# Mutating a nanobody against UPF0225 protein SAMN02800691_2020

The target was UPF0225 protein SAMN02800691_2020 from Pseudomonadota.

Target sequence, possibly a single domain: MAGITAHPCACGSGATYTACCGRWHAGTPAPSAEALMRSRYSAYVLGLEDYLLATWHPSTRPASLGLATQSPKPTWLGLSVKSHENPTVDTAIVEFVARLRMGGGSAERMHEVSRFVREDGRWYYVDGDVS

Starting nanobody: EVQLVESGGGLVQAGGSLRLSCAASGSIAPAFQAGWYRQAPGKQRVVVASILIDGKTDYSNSVKGRFTISRDNAKNTVYLQMNSLKPEDTAVYYCWLLKAGLVFYWGQGTQVTVSS

Predicted starting complex, target first:
């Protein structure tokens, strides 16, 4: 399966998938909340529901996302990380804009300020404010 | 998990009006961005209208001035008021929601048929 391993990572980091989000999808803990957030975006692009649920903090984790049964699937158009800060060593805030198209026509845009926590050496997405 | 149920579709004569509703089974309070798409037979599903969490709206050129999207957070409902309907508006209309964490949902669709 050489095709996706040679392609630029969907998260927009500039690296190939295998050198970027593919590492975290394969099981190595993401080294930062920003890396986790990028890997979660790529997981949406690839339909990796188990990865998304596993990296969601248990307090806010949905029971399922239904990614396999969605139709039509969105076209993900890009991710822009706007800021990243660590209020503490085990908490982080990542601001991003994601663009997607739901069917034909104009792109939709989502701006989110997301909160992350690190527990037992692993970062988790908690929740965020959408604007 | 949020489920979306559209209603308010049906058969209407050209020039008439319909109001579509999209009821969510869970809270859609301020974290949601919502919209309406439509799919005519043999065509792609295309955007009709969207409403952002801050209340800003956007419309496709084909419906500007005729359609109005709105939301009622207390009722967990998104609306599409459709006035001055044309046969070209005939389609299945789908609502969608996008919430924090990039989670999105589609409704099952409601048929709108505009007869000349």
């Amino acid at each position: 399966m050489a095709g996706i391993t040679a392609h630029p990572c969907a998260c927009g980091s500039g690296a190939t998938y295998t050198a970027c989000c593919g590492r975290w999808h394969a099981g190595t803990p993401a080294p930062s909340a920003e890396a986790l957030m990028r890997s979660r975006y790529s997981a949406y692009v690839l339909g990796l529901e188990d990865y998304l649920l596993a990296t969601w903090h248990p307090s806010t984790r949905p029971a399922s996302l239904g990614l396999a049964t969605q139709s039509p699937k969105p076209t993900w158009l890009g991710l822009s990380v706007k800021s990243h800060e660590n209020p503490t060593v085990d908490t982080a805030i990542v601001e991003f804009v994601a663009r997607l198209r739901m069917g034909g026509g104009s792109a939709e845009r989502m701006h989110e300020v997301s909160r992350f926590v690190r527990e037992d050496g692993r970062w988790y997405y908690v929740d965020g404010d959408v604007s | 998990e949020v489920q979306l149920v559209e209603s308010g579709g049906g058969l209407v004569q050209a020039g008439g009006s319909l109001r579509l509703s999209c009821a969510a089974s869970g809270s859609i309070a301020p974290a949601f961005q919502a919209g309406w798409y439509r799919q005519a037979p043999g065509k792609q599903r295309v955007v009709v209208a969207s409403i952002l969490i801050d209340g800003k709206t956007d419309y496709s050129n084909s419906v500007k001035g005729r359609f109005t999207i709105s939301r009622d957070n207390a009722k967990n409902t998104v609306y599409l008021q459709m006035n001055s309907l044309k046969p070209e508006d005939t389609a299945v209309y789908y609502c969608w929601l996008l919430k924090a964490g990039l989670v999105f949902y589609w409704g099952q669709g409601t048929q709108v048929t505009v007869s000349s």

All structures and binding outcomes described here were predicted by computation, and none was measured in an experiment.

## A100M

The first candidate put methionine in place of Ala100, in the binder's CDR3 loop (numbering is sequential along each chain). The alanine had rested against target Gly128.

Computed binding went down sharply, and the starting design remained the incumbent. The mutant could not be placed reliably on the target. Glycine lets a neighbour come close to its backbone, so there may have been room for a methyl group and little more.

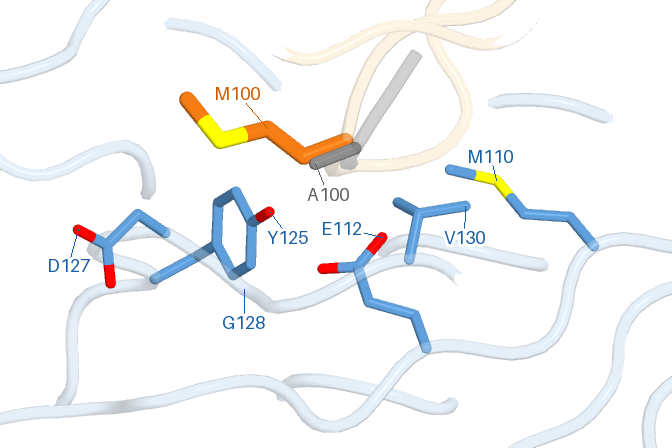
A100M is shown with the old side chain in gray, the new one in orange, and target residues including Tyr125 and Gly128 in blue. In every panel, a dashed line is a polar contact in that particular model; the text follows the consensus of the predictions, so the two can differ.

## A100I

The same binder alanine, facing target Gly128, was next changed to isoleucine. This candidate was far inferior by the score and had no dependable binding geometry. With both a flexible and a branched hydrophobic residue faring badly, bulk seemed the likely shared problem.

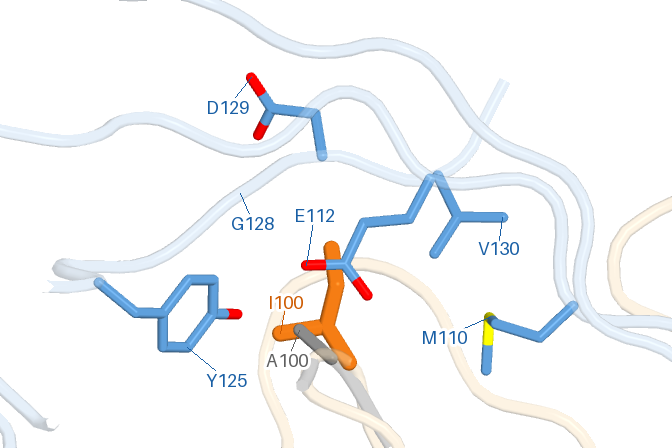
A100I is shown near target Met110, Tyr125, Gly128 and Asp129.

## L98V

Binder Leu98, a CDR3 residue lying against target Met110, was shortened to valine. Computed binding went down.

Valine still reached Met110, and binder Phe104 and Trp106 picked up contacts, but binder Tyr37 lost its hydrogen bond to target Glu108. Leucine may have filled the space better, although the contacts gave no clear explanation.

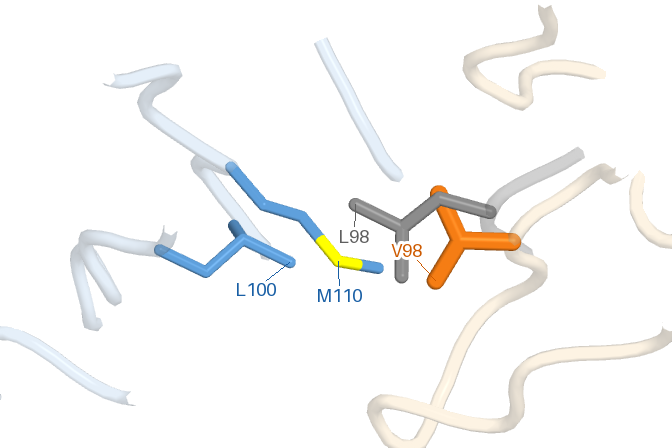
L98V is shown beside target Leu100 and Met110.

## Q33L and L98S

This candidate paired leucine at CDR1 position 33 with serine at position 98. Binder Gln33 had formed a hydrogen bond to the backbone of target Arg109, while Leu98 had touched target Met110.

The pair was inferior by the score. The new leucine leaned on target Glu108 without replacing the hydrogen bond, and the serine only grazed Met110. Either the polar or the hydrophobic loss could have been responsible.

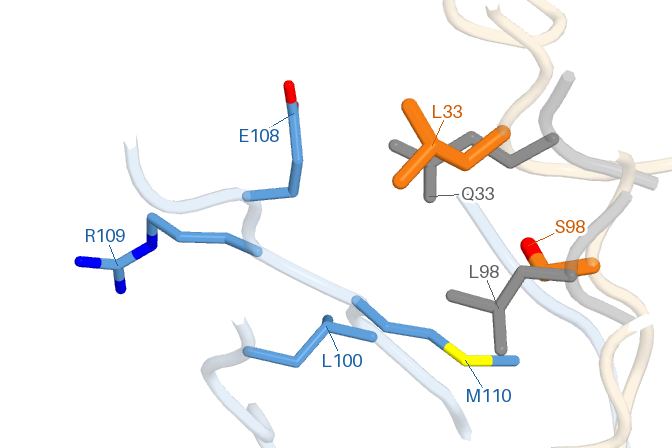
Q33L and L98S are shown with target Leu100, Glu108, Arg109 and Met110.

## F104N

Asparagine replaced binder Phe104, whose ring extended from CDR3 to target Gln70, Pro74, Trp76 and Met102. Computed binding fell steeply, and no trustworthy arrangement of the complex emerged. A small polar amide was probably a poor substitute for a ring among these largely nonpolar neighbours.

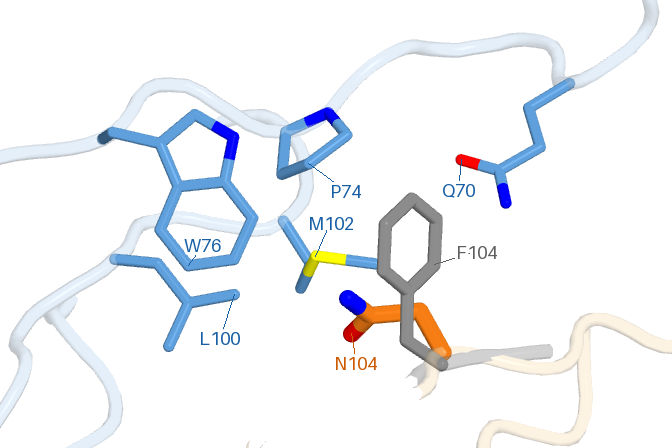
F104N is laid onto the earlier design's pose, with target Gln70, Pro74, Trp76 and Met102.

## L98I and L102H

Two CDR3 leucines changed together, Leu98 to isoleucine and Leu102 to histidine. The first had touched target Met110, and the second had sat among target Tyr41, Tyr44, Trp76, Phe96 and Met110.

By the score, the candidate was far inferior, and its position on the target was uncertain. Burying a polar imidazole in that aromatic pocket may have been costly, but its effect could not be separated from that of L98I.

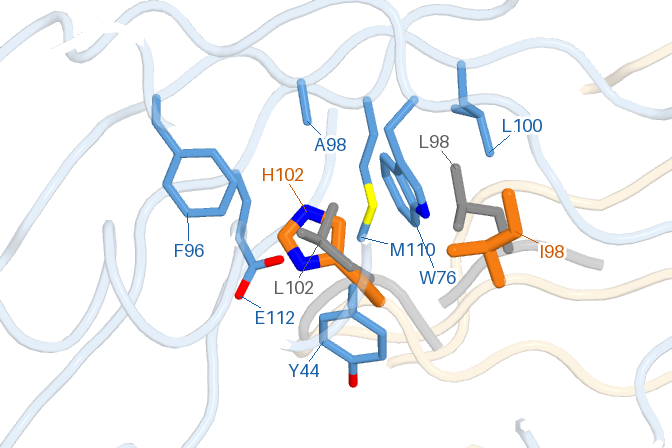
L98I and L102H are shown with target Tyr44, Trp76, Phe96 and Met110.

## F104P

Proline was tried in place of binder Phe104, the ring bordered by target Gln70, Pro74, Trp76 and Met102. Computed binding dropped.

The proline's backbone accepted a hydrogen bond from Gln70, and binder Trp96 came against target Met102, while the bond from binder Tyr37 to target Glu108 disappeared. The new contacts apparently did not make up for the aromatic packing.

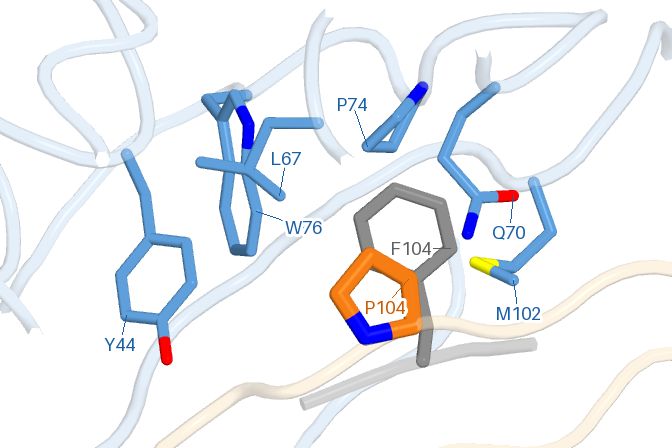
F104P is shown with target Gln70, Pro74, Trp76 and Met102.

## L102V

Binder Leu102, which occupied the pocket of target Tyr41, Tyr44, Trp76, Phe96 and Met110, became valine. The result was inferior to the incumbent by the score.

Valine made a backbone hydrogen bond to Tyr44, but its packing extended only to Tyr44 and Trp76. Several contacts shifted elsewhere too. The shorter side chain probably left the pocket underfilled.

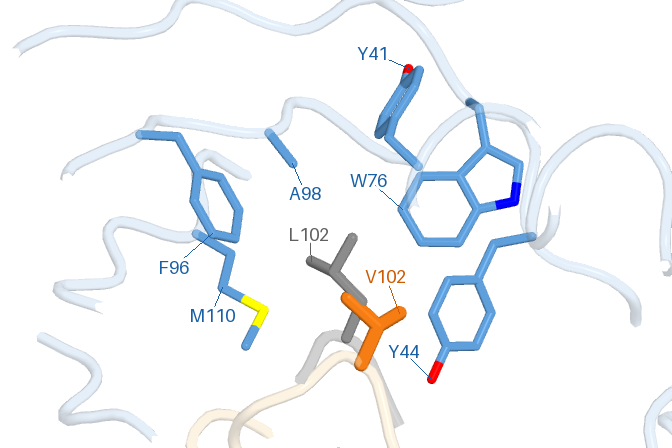
L102V is shown among target Tyr41, Tyr44, Trp76 and Phe96.

## G101D

Aspartate was introduced at binder Gly101 in CDR3. The glycine had used its backbone to form hydrogen bonds with target Tyr44, Glu112 and Tyr125.

Computed binding went up, and this candidate became the incumbent. Asp101 formed a salt bridge with target Arg40 and a further hydrogen bond to Tyr44, kept the backbone bonds to Tyr44 and Glu112, and lay against target Tyr44, Trp56 and Tyr125. These gains plausibly outweighed repulsion from the nearby Glu112. Elsewhere, binder Phe32 settled onto target Glu108, Arg109 and Met110, while binder Tyr37 and Arg45 lost hydrogen bonds.

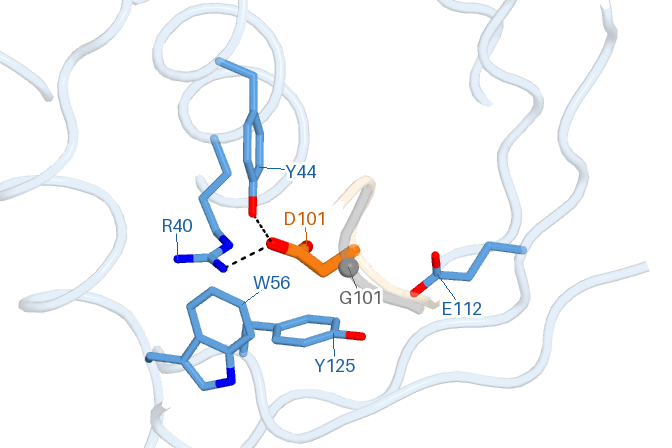
G101D is shown with target Arg40, Tyr44, Trp56, Glu112 and Tyr125.

## L98V and L102I

With G101D carried forward, binder Leu98 became valine and Leu102 became isoleucine. In the incumbent, the former touched target Leu100 and Met110, and the latter target Tyr41, Tyr44, Trp76, Ala98 and Met110.

Computed binding went down a long way, leaving no reliable model of the complex. Both new side chains branch next to the backbone, a shape that may have fitted poorly. L98V had already been unfavorable alone, so the isoleucine's share was unclear.

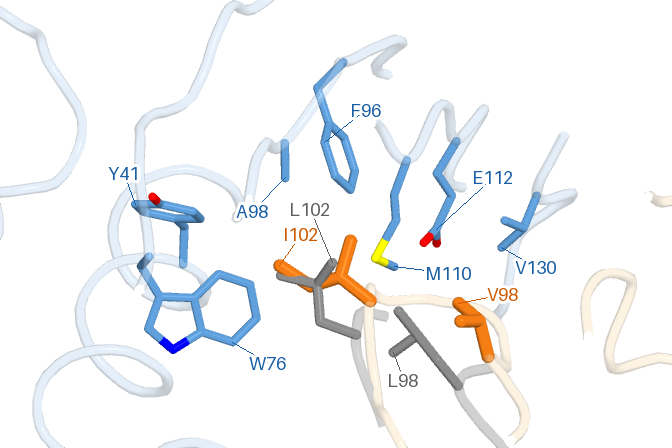
L98V and L102I are shown with target Tyr41, Trp76, Phe96 and Met110.

## F32T

Threonine replaced binder Phe32, a CDR1 residue spanning target Glu108, Arg109, Met110, Val130 and Ser131. The candidate proved far inferior by the score.

Thr32 made no lasting contact with the target, and binder Leu52, Asp58 and Trp96 also lost interactions. The broad ring had probably both covered the target's strands and steadied neighbouring parts of the binder.

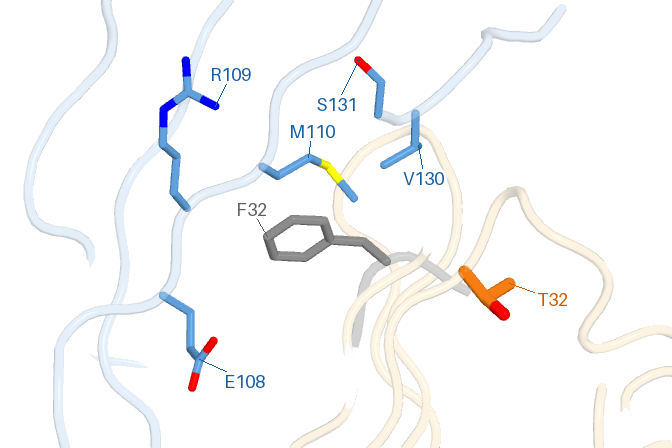
F32T is shown with target Glu108, Arg109, Met110, Val130 and Ser131.

## F32S and F104W

Serine at binder position 32 was combined with tryptophan at 104. Phe32 had covered the strand surface around target Met110 and Val130, and Phe104 had met target Gln70, Pro74, Trp76, Leu100 and Met102.

A large fall in computed binding followed. Ser32 found no stable partner. Trp104 made a backbone hydrogen bond to Gln70 and rested on target Leu100, Met102 and Glu108. Given F32T, removing the ring at 32 might have sufficed to explain the fall, leaving the value of tryptophan unresolved.

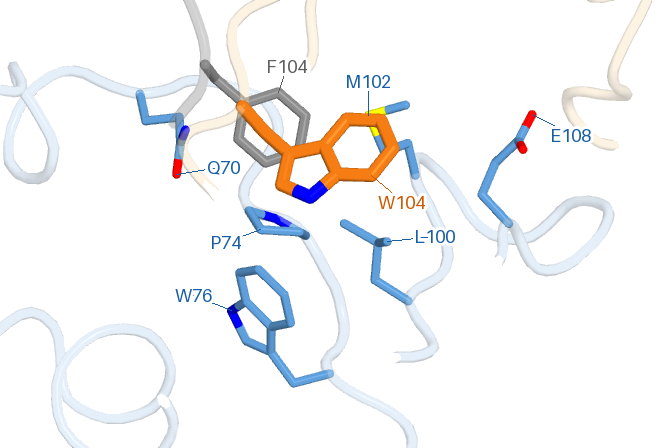
F104W is shown with target Gln70, Leu100, Met102 and Glu108.

## L102F

Binder Leu102, surrounded by target Tyr41, Tyr44, Trp76, Ala98 and Met110, was changed to phenylalanine. This candidate was superior by the score, and L102F joined G101D in the incumbent.

The ring kept all those neighbours and also reached target Phe96, a contact that had lapsed with G101D. Binder Ile53 newly touched target Ser131. A larger, flat side chain likely filled the aromatic pocket more completely, consistent with the decline seen for valine.

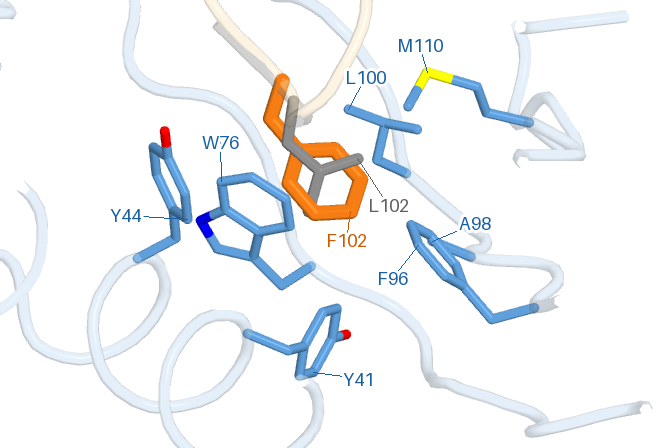
L102F is shown among target Tyr41, Tyr44, Trp76, Phe96 and Met110.

## D58S

In CDR2, serine replaced binder Asp58, which had formed hydrogen bonds to both the backbone and the side chain of target Ser106. Computed binding went down greatly.

Ser58 scarcely reached its former partner. A short, neutral hydroxyl presumably could not reproduce the reach and paired acceptor oxygens of a carboxylate.

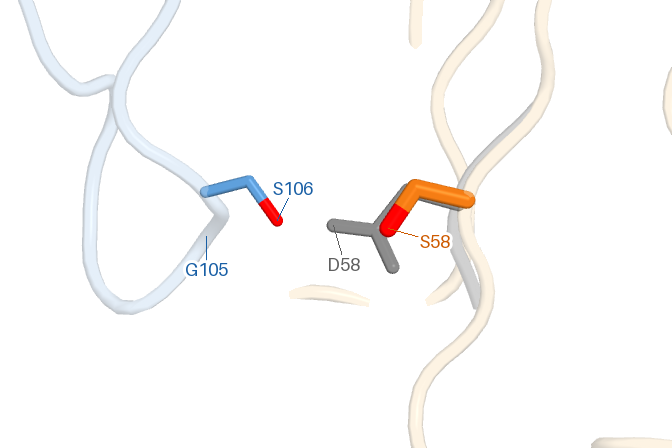
D58S is shown beside target Gly105 and Ser106.

## P30D and L52I

Binder Pro30 in CDR1 became aspartate, and Leu52 in CDR2 became isoleucine. The proline had only brushed target Val130, while the leucine had lain against target Glu108.

Computed binding rose, and both mutations entered the incumbent. Each new residue made much the same contact as its predecessor. Elsewhere, binder Arg45 met target Ser71, binder Val47 met target Met102, and binder Leu98 traded target Met102 for Met110. A subtle repositioning may have helped, but the local contacts did not explain the gain, and neither mutation could be credited alone.

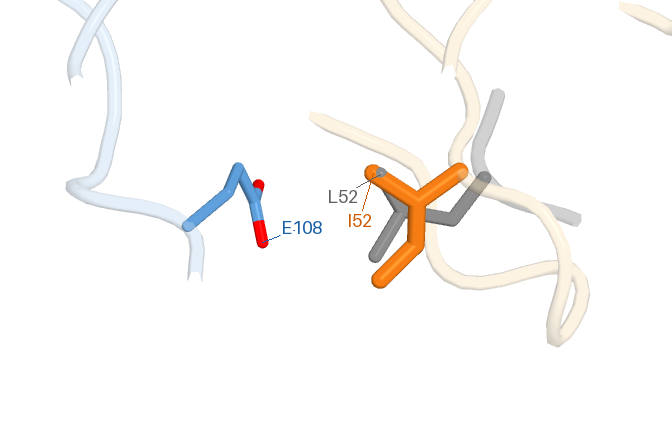
L52I is shown beside target Glu108.

## I53M

Methionine was substituted for binder Ile53, a CDR2 residue touching target Ser131. Computed binding was essentially unchanged, so the incumbent kept isoleucine.

Met53 reached target Val130 as well as Ser131. The cost of ordering a more flexible side chain may have offset the added contact.

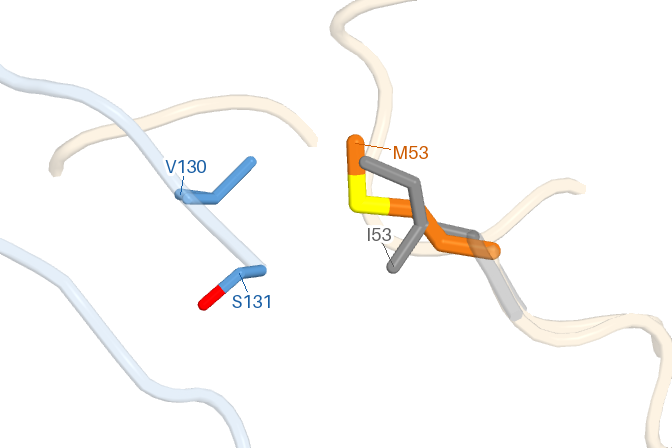
I53M is shown with target Val130 and Ser131.

## A100N and D101W

This candidate placed asparagine at binder position 100 and tryptophan at 101. Ala100 had rested on target Gly128, and Asp101 had paired with target Arg40 while bonding to target Tyr44 and Glu112.

The combination was inferior by the score. Asn100 formed a hydrogen bond to target Tyr125. Trp101 kept the backbone bonds, added a hydrogen bond to target Ser114 and spread over a surface including target Met37, Tyr41, Trp56 and Phe96, but the salt bridge was gone. Either that loss or the larger residue at 100 could have outweighed the wider packing.

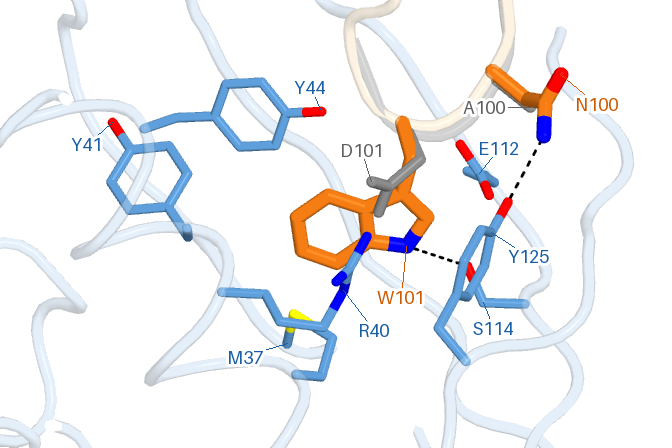
A100N and D101W are shown with target Arg40, Tyr44, Ser114 and Tyr125.

## The design with P30D, L52I, G101D and L102F

The best design overall carried these four mutations and was far superior to the starting nanobody by the score.

Final sequence: EVQLVESGGGLVQAGGSLRLSCAASGSIADAFQAGWYRQAPGKQRVVVASIIIDGKTDYSNSVKGRFTISRDNAKNTVYLQMNSLKPEDTAVYYCWLLKADFVFYWGQGTQVTVSS

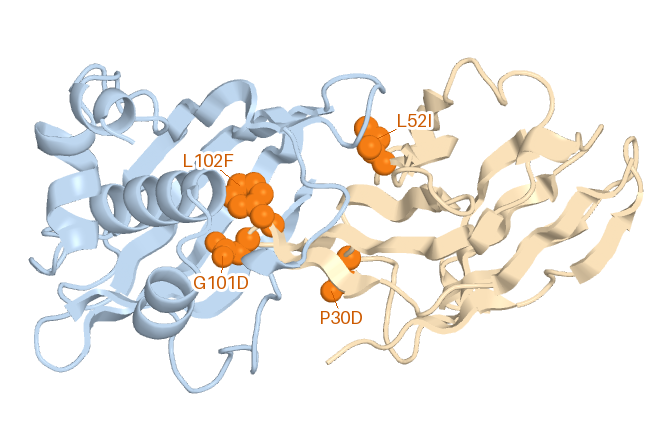
The final complex is shown with the target in pale blue, the binder in pale orange, and the side chains changed by P30D, L52I, G101D and L102F as orange spheres.

## What the predictions favored

The predictions favored an interface centred on the binder's CDR3. Position 102 did best with phenylalanine, set among target Tyr41, Tyr44, Trp76, Phe96 and Met110. Position 101 did best with aspartate, which could pair with target Arg40 while preserving backbone hydrogen bonds. Around them, the preferred residues were a small alanine at 100 against target Gly128, leucine at 98 against target Met110, and phenylalanine at 104 near target Pro74 and Met102.

Outside CDR3, computed binding depended heavily on the ring of binder Phe32 across the target's strands and on the carboxylate of binder Asp58 at target Ser106. Binder Asp30 and Ile52 were supported only as a pair, and position 53 accepted either isoleucine or methionine.

The predictions argued against bulky hydrophobic residues at binder position 100, valine at 98 or 102, removal of the ring at 32 or 104, and serine at 58. Extra contacts alone did not ensure better computed binding, which seemed to depend more on matching each side chain's size, shape and charge to its site.